# A minibinder against a DUF2922 domain-containing protein

The surface covered by this 76-residue minibinder combined β-strands, one face of a helix and the neighbouring loops, with a mix of hydrophobic and polar groups. It belonged to a DUF2922 domain-containing protein from Bacillaceae, of which the sequence below may be a single domain.

Target sequence: MGSKVKTLELSFVTELNKTATISIEQPKEPIDVERVKAAMDTIIQQGALTSKSGKLVAKKDVRLIERTVNDYSL

Starting binder: SIYALVDIVVNEELAGAAPVARRRIRRLLMKAARAAEEGDDAELDPNGSEFPRFSRSPVKMRRFARTLYDIFYGPD

Structure prediction before any mutation:
């Protein structure tokens, strides 16, 4: 049986209208989308992160990505 | 250095967190610190997304780390 890795990608719009993305490895589940939305707003307000294209100014999207690795002996 | 600040923040702000949660948050913070110092990896994202950089504010970094922990790893 392979391993599964889940990553939650939080994407933001920058001042120059580019995308900046942070990846949350193996977040606790179930994913509470409303709390994630609020966290993204908090991240924007805090101003701890910036990008090459300026400050983070808006939420863009949230994606949960699951990757499965199956290893086969040769 | 900003890398030392990351370690201080993780060790102090997340002292009570499970080791796995601290490692995952530390890894993300180190990527942002590296982007702030070097810049190189942020421009190689195959999805076209920029990688965020830290603003070098210890207060802001602590708040960010706390937010990530509380929302994504901490107890409800």
């Amino acid at each position: 049986m392979g391993s599964k890795v889940k990553t939650l990608e939080l994407s933001f719009v920058t001042e120059l209208n580019k995308t900046a993305t942070i990846s949350i490895e193996q977040p606790k589940e179930p994913i509470d989308v409303e709390r994630v939305k609020a966290a993204m707003d908090t991240i924007i307000q805090q101003g701890a992160l910036t990008s090459k294209s300026g400050k983070l100014v808006a939420k863009k999207d949230v994606r949960l990505i699951e990757r499965t690795v199956n290893d086969y002996s040769l | 250095s900003i890398y030392a600040l990351v370690d201080i923040v993780v060790n102090e702000e997340l002292a009570g967190a499970a080791p796995v949660a601290r490692r995952r948050i530390r890894r993300l913070l180190m990527k942002a610190a590296r982007a702030a110092e070097e810049g190189d990896d942020a421009e190689l994202d195959p999805n076209g997304s920029e990688f965020p950089r830290f603003s070098r504010s210890p207060v802001k970094m602590r708040r960010f780390a706390r937010t990530l922990y509380d929302i994504f790893y901490g107890p409800d």

All structures and effects on binding here were computed, so they are plausible estimates rather than measurements. Each variant was compared with the template, meaning the best design up to that point. Swaps were always in the binder, and target residues are labelled as such.

## Trial 1: Phe72→Leu

With Phe72→Leu, in the binder's third helix, computed binding went down sharply. The phenyl ring had nestled among target Leu8, Leu10, Ile24, Pro27 and Val36. Leucine kept the main-chain hydrogen bond to target Lys28 but reached only Ile24 and Pro27 of that pocket, suggesting that it left hydrophobic space unfilled. The starting design remained the template.

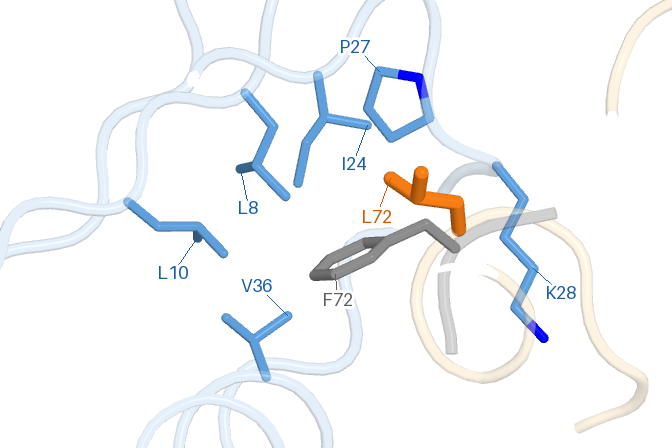
Phe72→Leu with the old side chain in gray, the new one in orange, and target Leu8, Leu10, Ile24, Pro27, Lys28 and Val36 in blue. These views use one predicted model apiece and draw its polar contacts as dashes; only those that persist from model to model count as bonds in the text.

## Trial 2: Glu50→Gln and Pro52→Gln

The loop swaps Glu50→Gln and Pro52→Gln reduced predicted binding and were dropped. Glu50 had paired with the backbone of target Thr19 and Thr21 and hydrogen-bonded to target Ser51 and Ser53, while Pro52 had rested on target Thr21, Ile22 and Leu49. Gln50 only grazed the surface, and Gln52 made no lasting contact. Either swap could have loosened the loop.

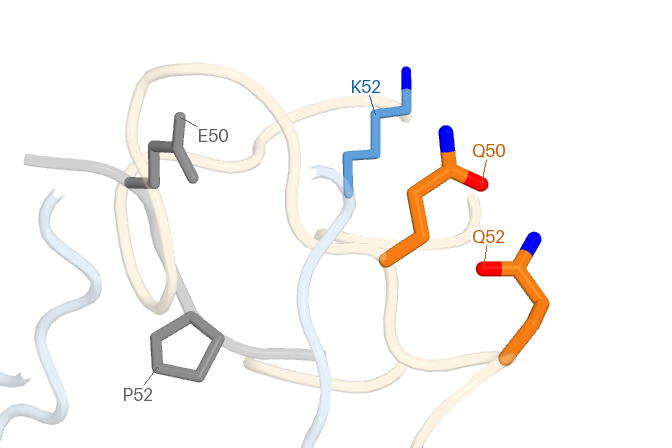
Glu50→Gln and Pro52→Gln near target Lys52, with the old binder overlaid on the new pose.

## Trial 3: Phe72→Ile

The Phe72→Ile variant was expected to be a much weaker binder and was set aside. Like leucine, isoleucine held on to target Ile24, Pro27 and Lys28 but lost target Leu8, Leu10 and Val36. Hydrophobicity alone was apparently insufficient without the ring's reach.

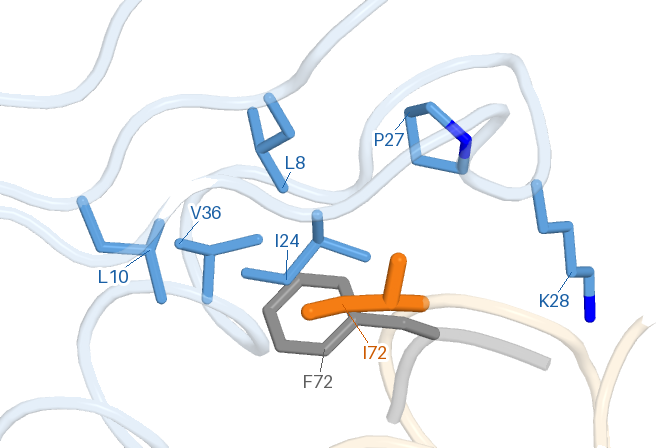
Phe72→Ile among target Leu8, Leu10, Ile24, Pro27, Lys28 and Val36.

## Trial 4: Asn47→Asp and Glu50→Asp

Asn47→Asp and Glu50→Asp left predicted binding essentially unchanged, and the template stood. Loop position 47 lost only a faint contact with target Arg63. Asp50 gave up some of glutamate's hydrogen bonds but kept those to target Thr19 and Ser53 and lay against target Ser51 and Lys52, so the shorter acid seemed an adequate substitute.

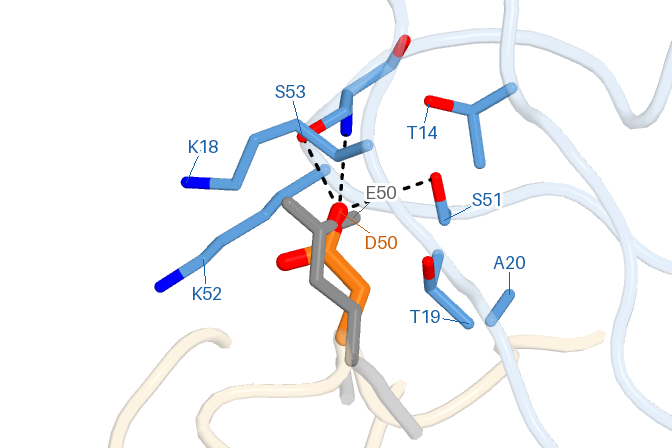
Glu50→Asp beside target Thr19, Ala20, Ser51, Lys52 and Ser53.

## Trial 5: Glu50→Asp and Arg53→Tyr

Together, Glu50→Asp and Arg53→Tyr were predicted to be tolerated, without displacing the template. Asp50 again bonded to target Thr19 and Ser53. Further along the loop, Tyr53 spread over target Thr50, Ser51 and Lys52 and preserved arginine's main-chain bond to target Thr50, an interaction that needs no particular side chain.

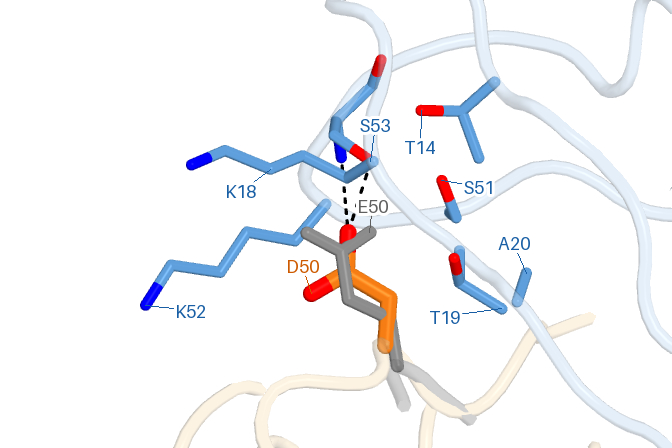
Glu50→Asp with target Lys18, Thr19, Ala20 and Ser51 to Ser53.

## Trial 6: Asp45→Asn

Asp45→Asn improved predicted binding and entered the template. The aspartate at this loop position had no stable partner on the target, whereas asparagine hydrogen-bonded to the backbone of target Thr21. An amide can donate a hydrogen bond and a charged carboxylate cannot, which plausibly explained the gain. Binder Glu50 also settled against target Ser51 and Lys52.

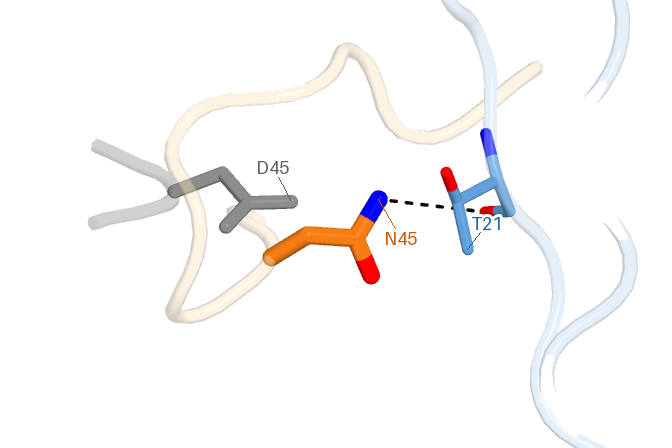
Asp45→Asn next to target Thr21.

## Trial 7: Glu50→Thr and Phe72→Ile

After Glu50→Thr and Phe72→Ile, predicted binding was far weaker, and neither was kept. Thr50 maintained the backbone pairing but lost the bonds to target Ser51 and Ser53. Within the pocket, Ile72 touched only target Ile24. Since Phe72→Ile had been very costly alone, threonine's share of the loss could not be judged.

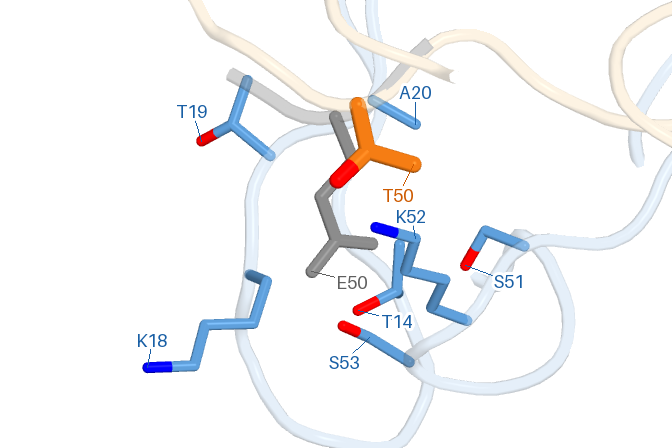
Glu50→Thr with target Thr19, Ala20, Ser51, Lys52 and Ser53.

## Trial 8: Ile71→Ala and Gly74→Arg

With Ile71→Ala and Gly74→Arg, computed binding went up, and both joined the template. Near the end of the third helix, Ala71 retained little of isoleucine's contact with target Ala39. Just beyond it, Arg74 made the same backbone bond to target Lys28 as glycine had. These local contacts did not explain the gain. A small shift in fit may have helped, as binder Thr67 now met target Ala39 and Thr42, and binder Leu28 met target Ile22.

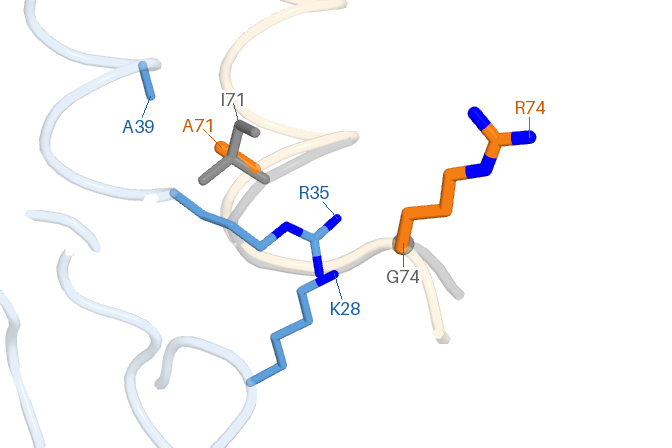
Ile71→Ala and Gly74→Arg near target Lys28, Arg35 and Ala39.

## Trial 9: Leu28→Gln

Leu28→Gln, in the second helix, was predicted to be damaging, so leucine stayed. Glutamine still lay against target Ile22, although a polar amide is presumably a poorer neighbour for that hydrophobic side chain. Indirect effects were also possible: binder Arg24 lost target Glu25, and binder Asp40 and Asp41 lost target Lys52.

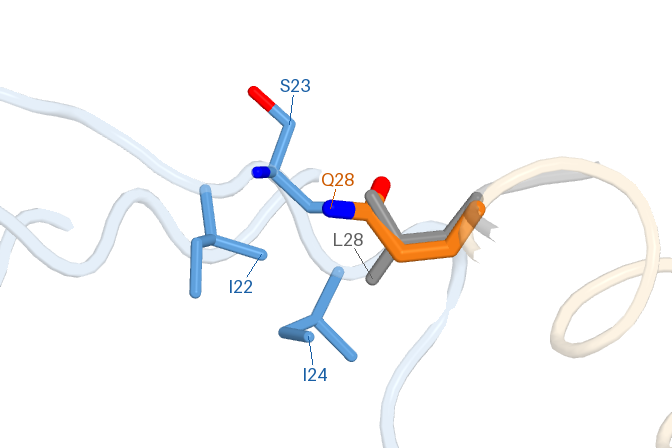
Leu28→Gln alongside target Ile22, Ser23 and Ile24.

## Trial 10: Arg53→Thr and Thr67→His

The design carrying Arg53→Thr and Thr67→His was expected to be a weaker binder and was not retained. Thr53 kept the main-chain bond to target Thr50. In the third helix, His67 touched more of the target helix, covering its Ala39, Thr42, Ile43 and Gln46, but exchanged threonine's hydrogen bond to target Gln46 for one to the backbone of target Ala39. The bulkier ring may have fitted less well, though neither swap was tested alone.

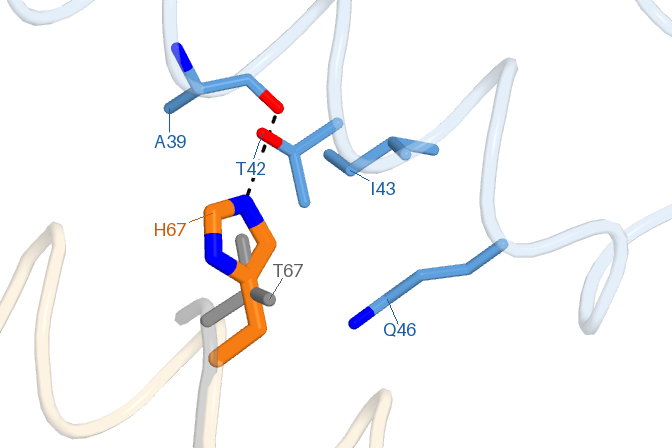
Thr67→His facing target Ala39, Thr42, Ile43 and Gln46.

## Trial 11: Glu50→Asp and Ser55→Thr

Following Glu50→Asp and Ser55→Thr, computed binding stayed about level, as did the choice of template. Asp50 reproduced nearly all of glutamate's contacts. In the same loop, Thr55 kept the backbone bond to target Ala48 and added contacts from target Gly47 to Thr50. Elsewhere, binder Leu28 parted from target Ile22, and binder Asp41 lost its salt bridge to target Lys52.

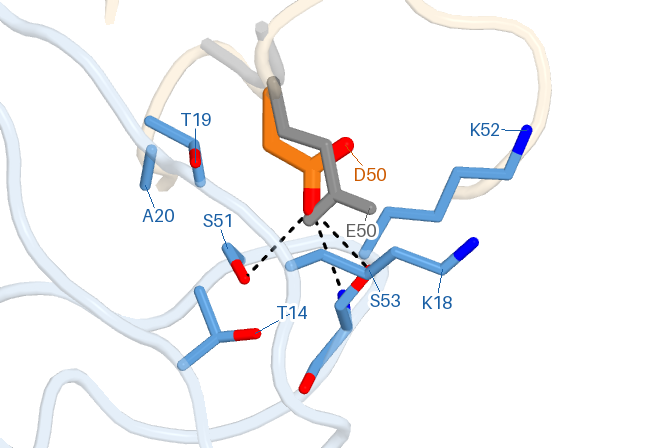
Glu50→Asp amid target Thr19, Ala20 and Ser51 to Ser53.

## Trial 12: Arg53→Lys

Arg53→Lys was predicted to be tolerated but was not carried forward. Lysine preserved the positive charge and the main-chain bond to target Thr50, and also leaned on that residue. Binder Asp40 and Asp41 let go of target Lys52 at no evident cost, suggesting that those contacts mattered little.

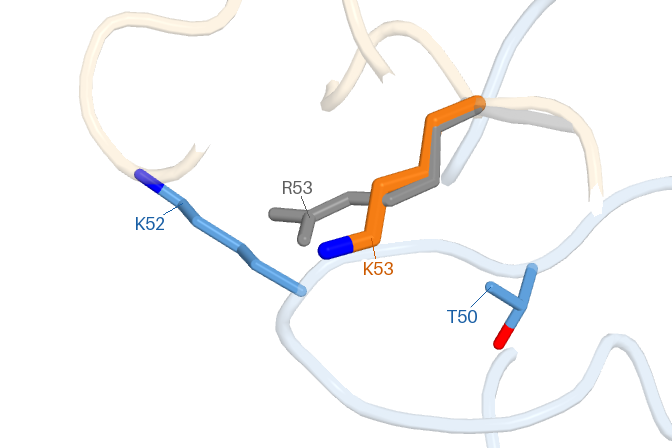
Arg53→Lys with target Thr50 and Lys52.

## Trial 13: Ser49→Gln and Phe72→Gln

Ser49→Gln and Phe72→Gln greatly reduced predicted binding and were discarded. In the loop, Gln49 engaged target Thr19 and Thr21 as serine had. Gln72 gained a hydrogen bond to the backbone of target Lys28 but lost target Leu10, Pro27, Val36 and Ala39. A smaller, polar group in the hydrophobic pocket was the likelier cause.

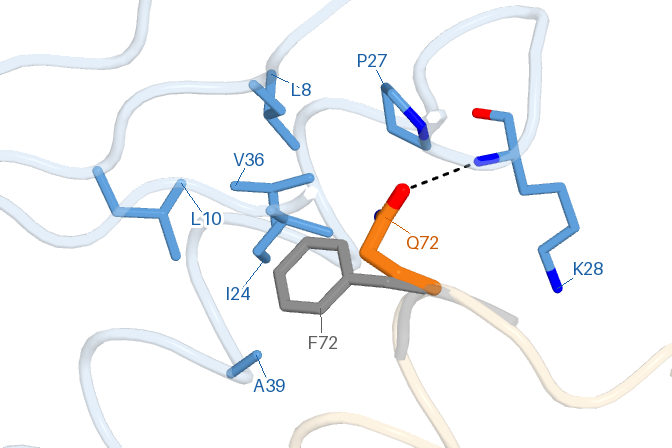
Phe72→Gln among target Leu8, Leu10, Ile24, Pro27, Lys28, Val36 and Ala39.

## Trial 14: Phe51→Ile and Phe54→Leu

The loop swaps Phe51→Ile and Phe54→Leu were predicted to be advantageous together and became part of the template. Position 51 only brushed target Thr21 before and after, and Leu54 touched target Leu49 more lightly than phenylalanine had, so neither offered a direct explanation. Smaller side chains may have let the loop settle: binder Pro52, Arg53 and Ser55 gained packing against target Thr21, Ser51 and Ala48, respectively, although some other contacts lapsed.

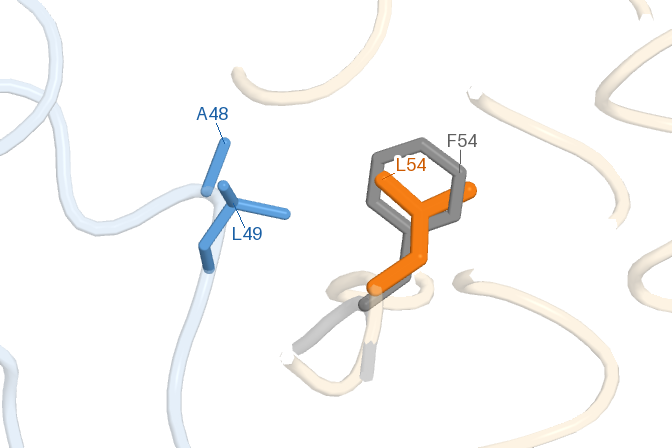
Phe54→Leu beside target Ala48 and Leu49.

## Trial 15: Glu50→Asp and Arg53→Phe

With Glu50→Asp and Arg53→Phe, predicted binding was about the same, and the template held. Asp50 maintained the backbone pairing and hydrogen bonds to target Ser51 and Ser53. Phe53 matched arginine's contacts with target Thr50, Ser51 and Lys52, again implying that this position did not need a charge.

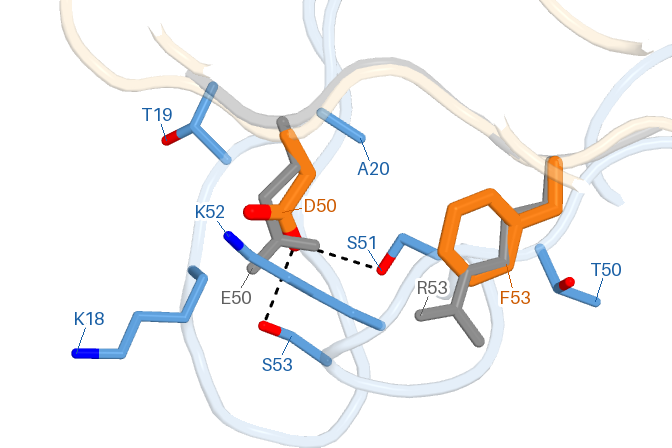
Glu50→Asp and Arg53→Phe with target Lys18 to Ala20 and Thr50 to Ser53.

## Trial 16: Arg53→Asn and Tyr73→Asn

Arg53→Asn and Tyr73→Asn sent computed binding down and were left out. Asn53 kept only the main-chain bond to target Thr50. At the end of the third helix, Tyr73 had covered target Ile24 and Glu25 and bonded to the latter's backbone. Asn73 did none of this, and neighbouring Phe72 lost its bond to target Lys28. Removing the tyrosine probably mattered more, though it was not tested separately.

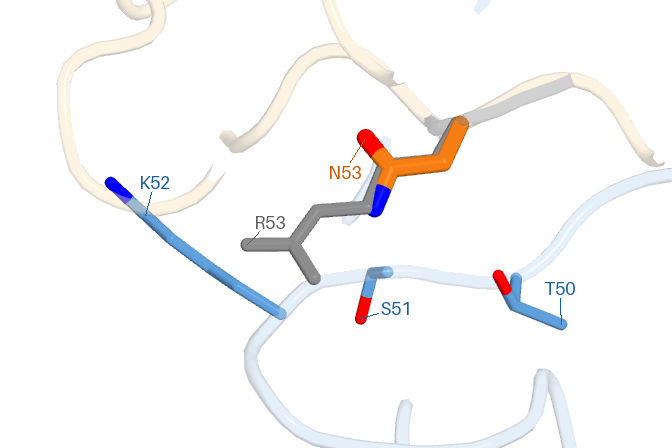
Arg53→Asn near target Thr50, Ser51 and Lys52.

## Trial 17: Arg27→Gly

Arg27→Gly, in the second helix, left predicted binding roughly unchanged and was not adopted. Arginine had lain against target Glu25 and formed a salt bridge with it, and glycine lost both interactions. Such charge pairs compete with water, which may be why this one seemed dispensable.

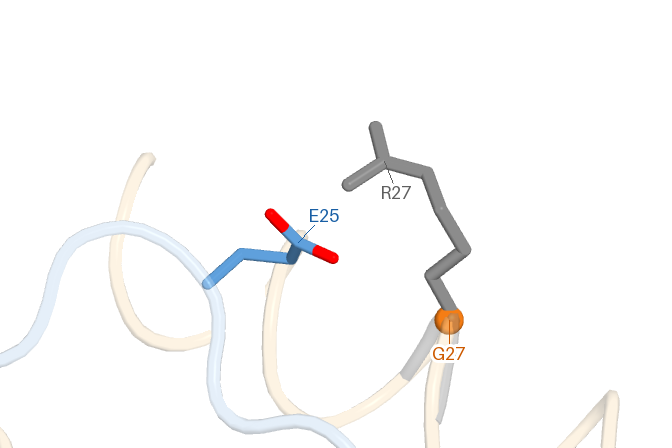
Arg27→Gly opposite target Glu25.

## The best design

The best variant was that of trial 14, carrying Asp45→Asn, Phe51→Ile, Phe54→Leu, Ile71→Ala and Gly74→Arg. It was expected to be a much stronger binder than the starting design, and its interface was modelled with confidence.

Final binder: SIYALVDIVVNEELAGAAPVARRRIRRLLMKAARAAEEGDDAELNPNGSEIPRLSRSPVKMRRFARTLYDAFYRPD

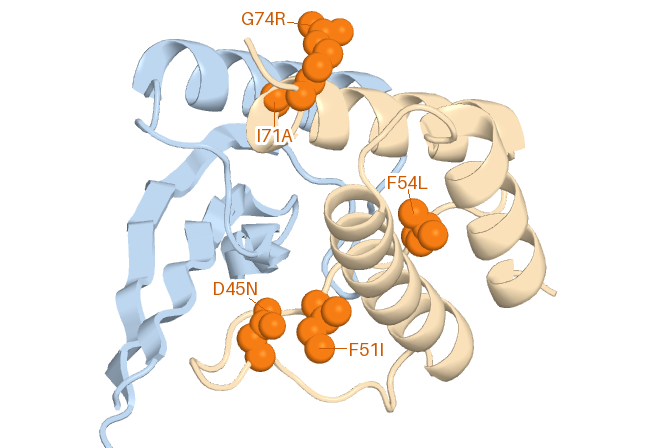
The whole final complex, with the target in pale blue, the binder in pale orange and side chains that differ from the start as orange spheres.

## What this target wants from a binder

Most clearly, the predictions favored phenylalanine at binder position 72, reaching target Leu8, Leu10, Ile24 and Val36. Every variant with leucine, isoleucine or glutamine there had far weaker predicted binding. Along the target strand, they favored asparagine over aspartate at position 45, bonding to target Thr21. Either acid served at position 50, near target Ser51 and Ser53, and leucine was preferred to glutamine at position 28.

Evidence from paired swaps was less certain. It supported keeping Pro52, Thr67 and Tyr73, and adopting Ile51 with Leu54 and Ala71 with Arg74. Position 53 held its backbone bond throughout and accepted basic or aromatic side chains, while the Arg27 salt bridge appeared optional. Overall, the predictions argued against shrinking the aromatic anchor, placing polar groups against the target's hydrophobic patches, or assuming that extra contacts alone make a better design.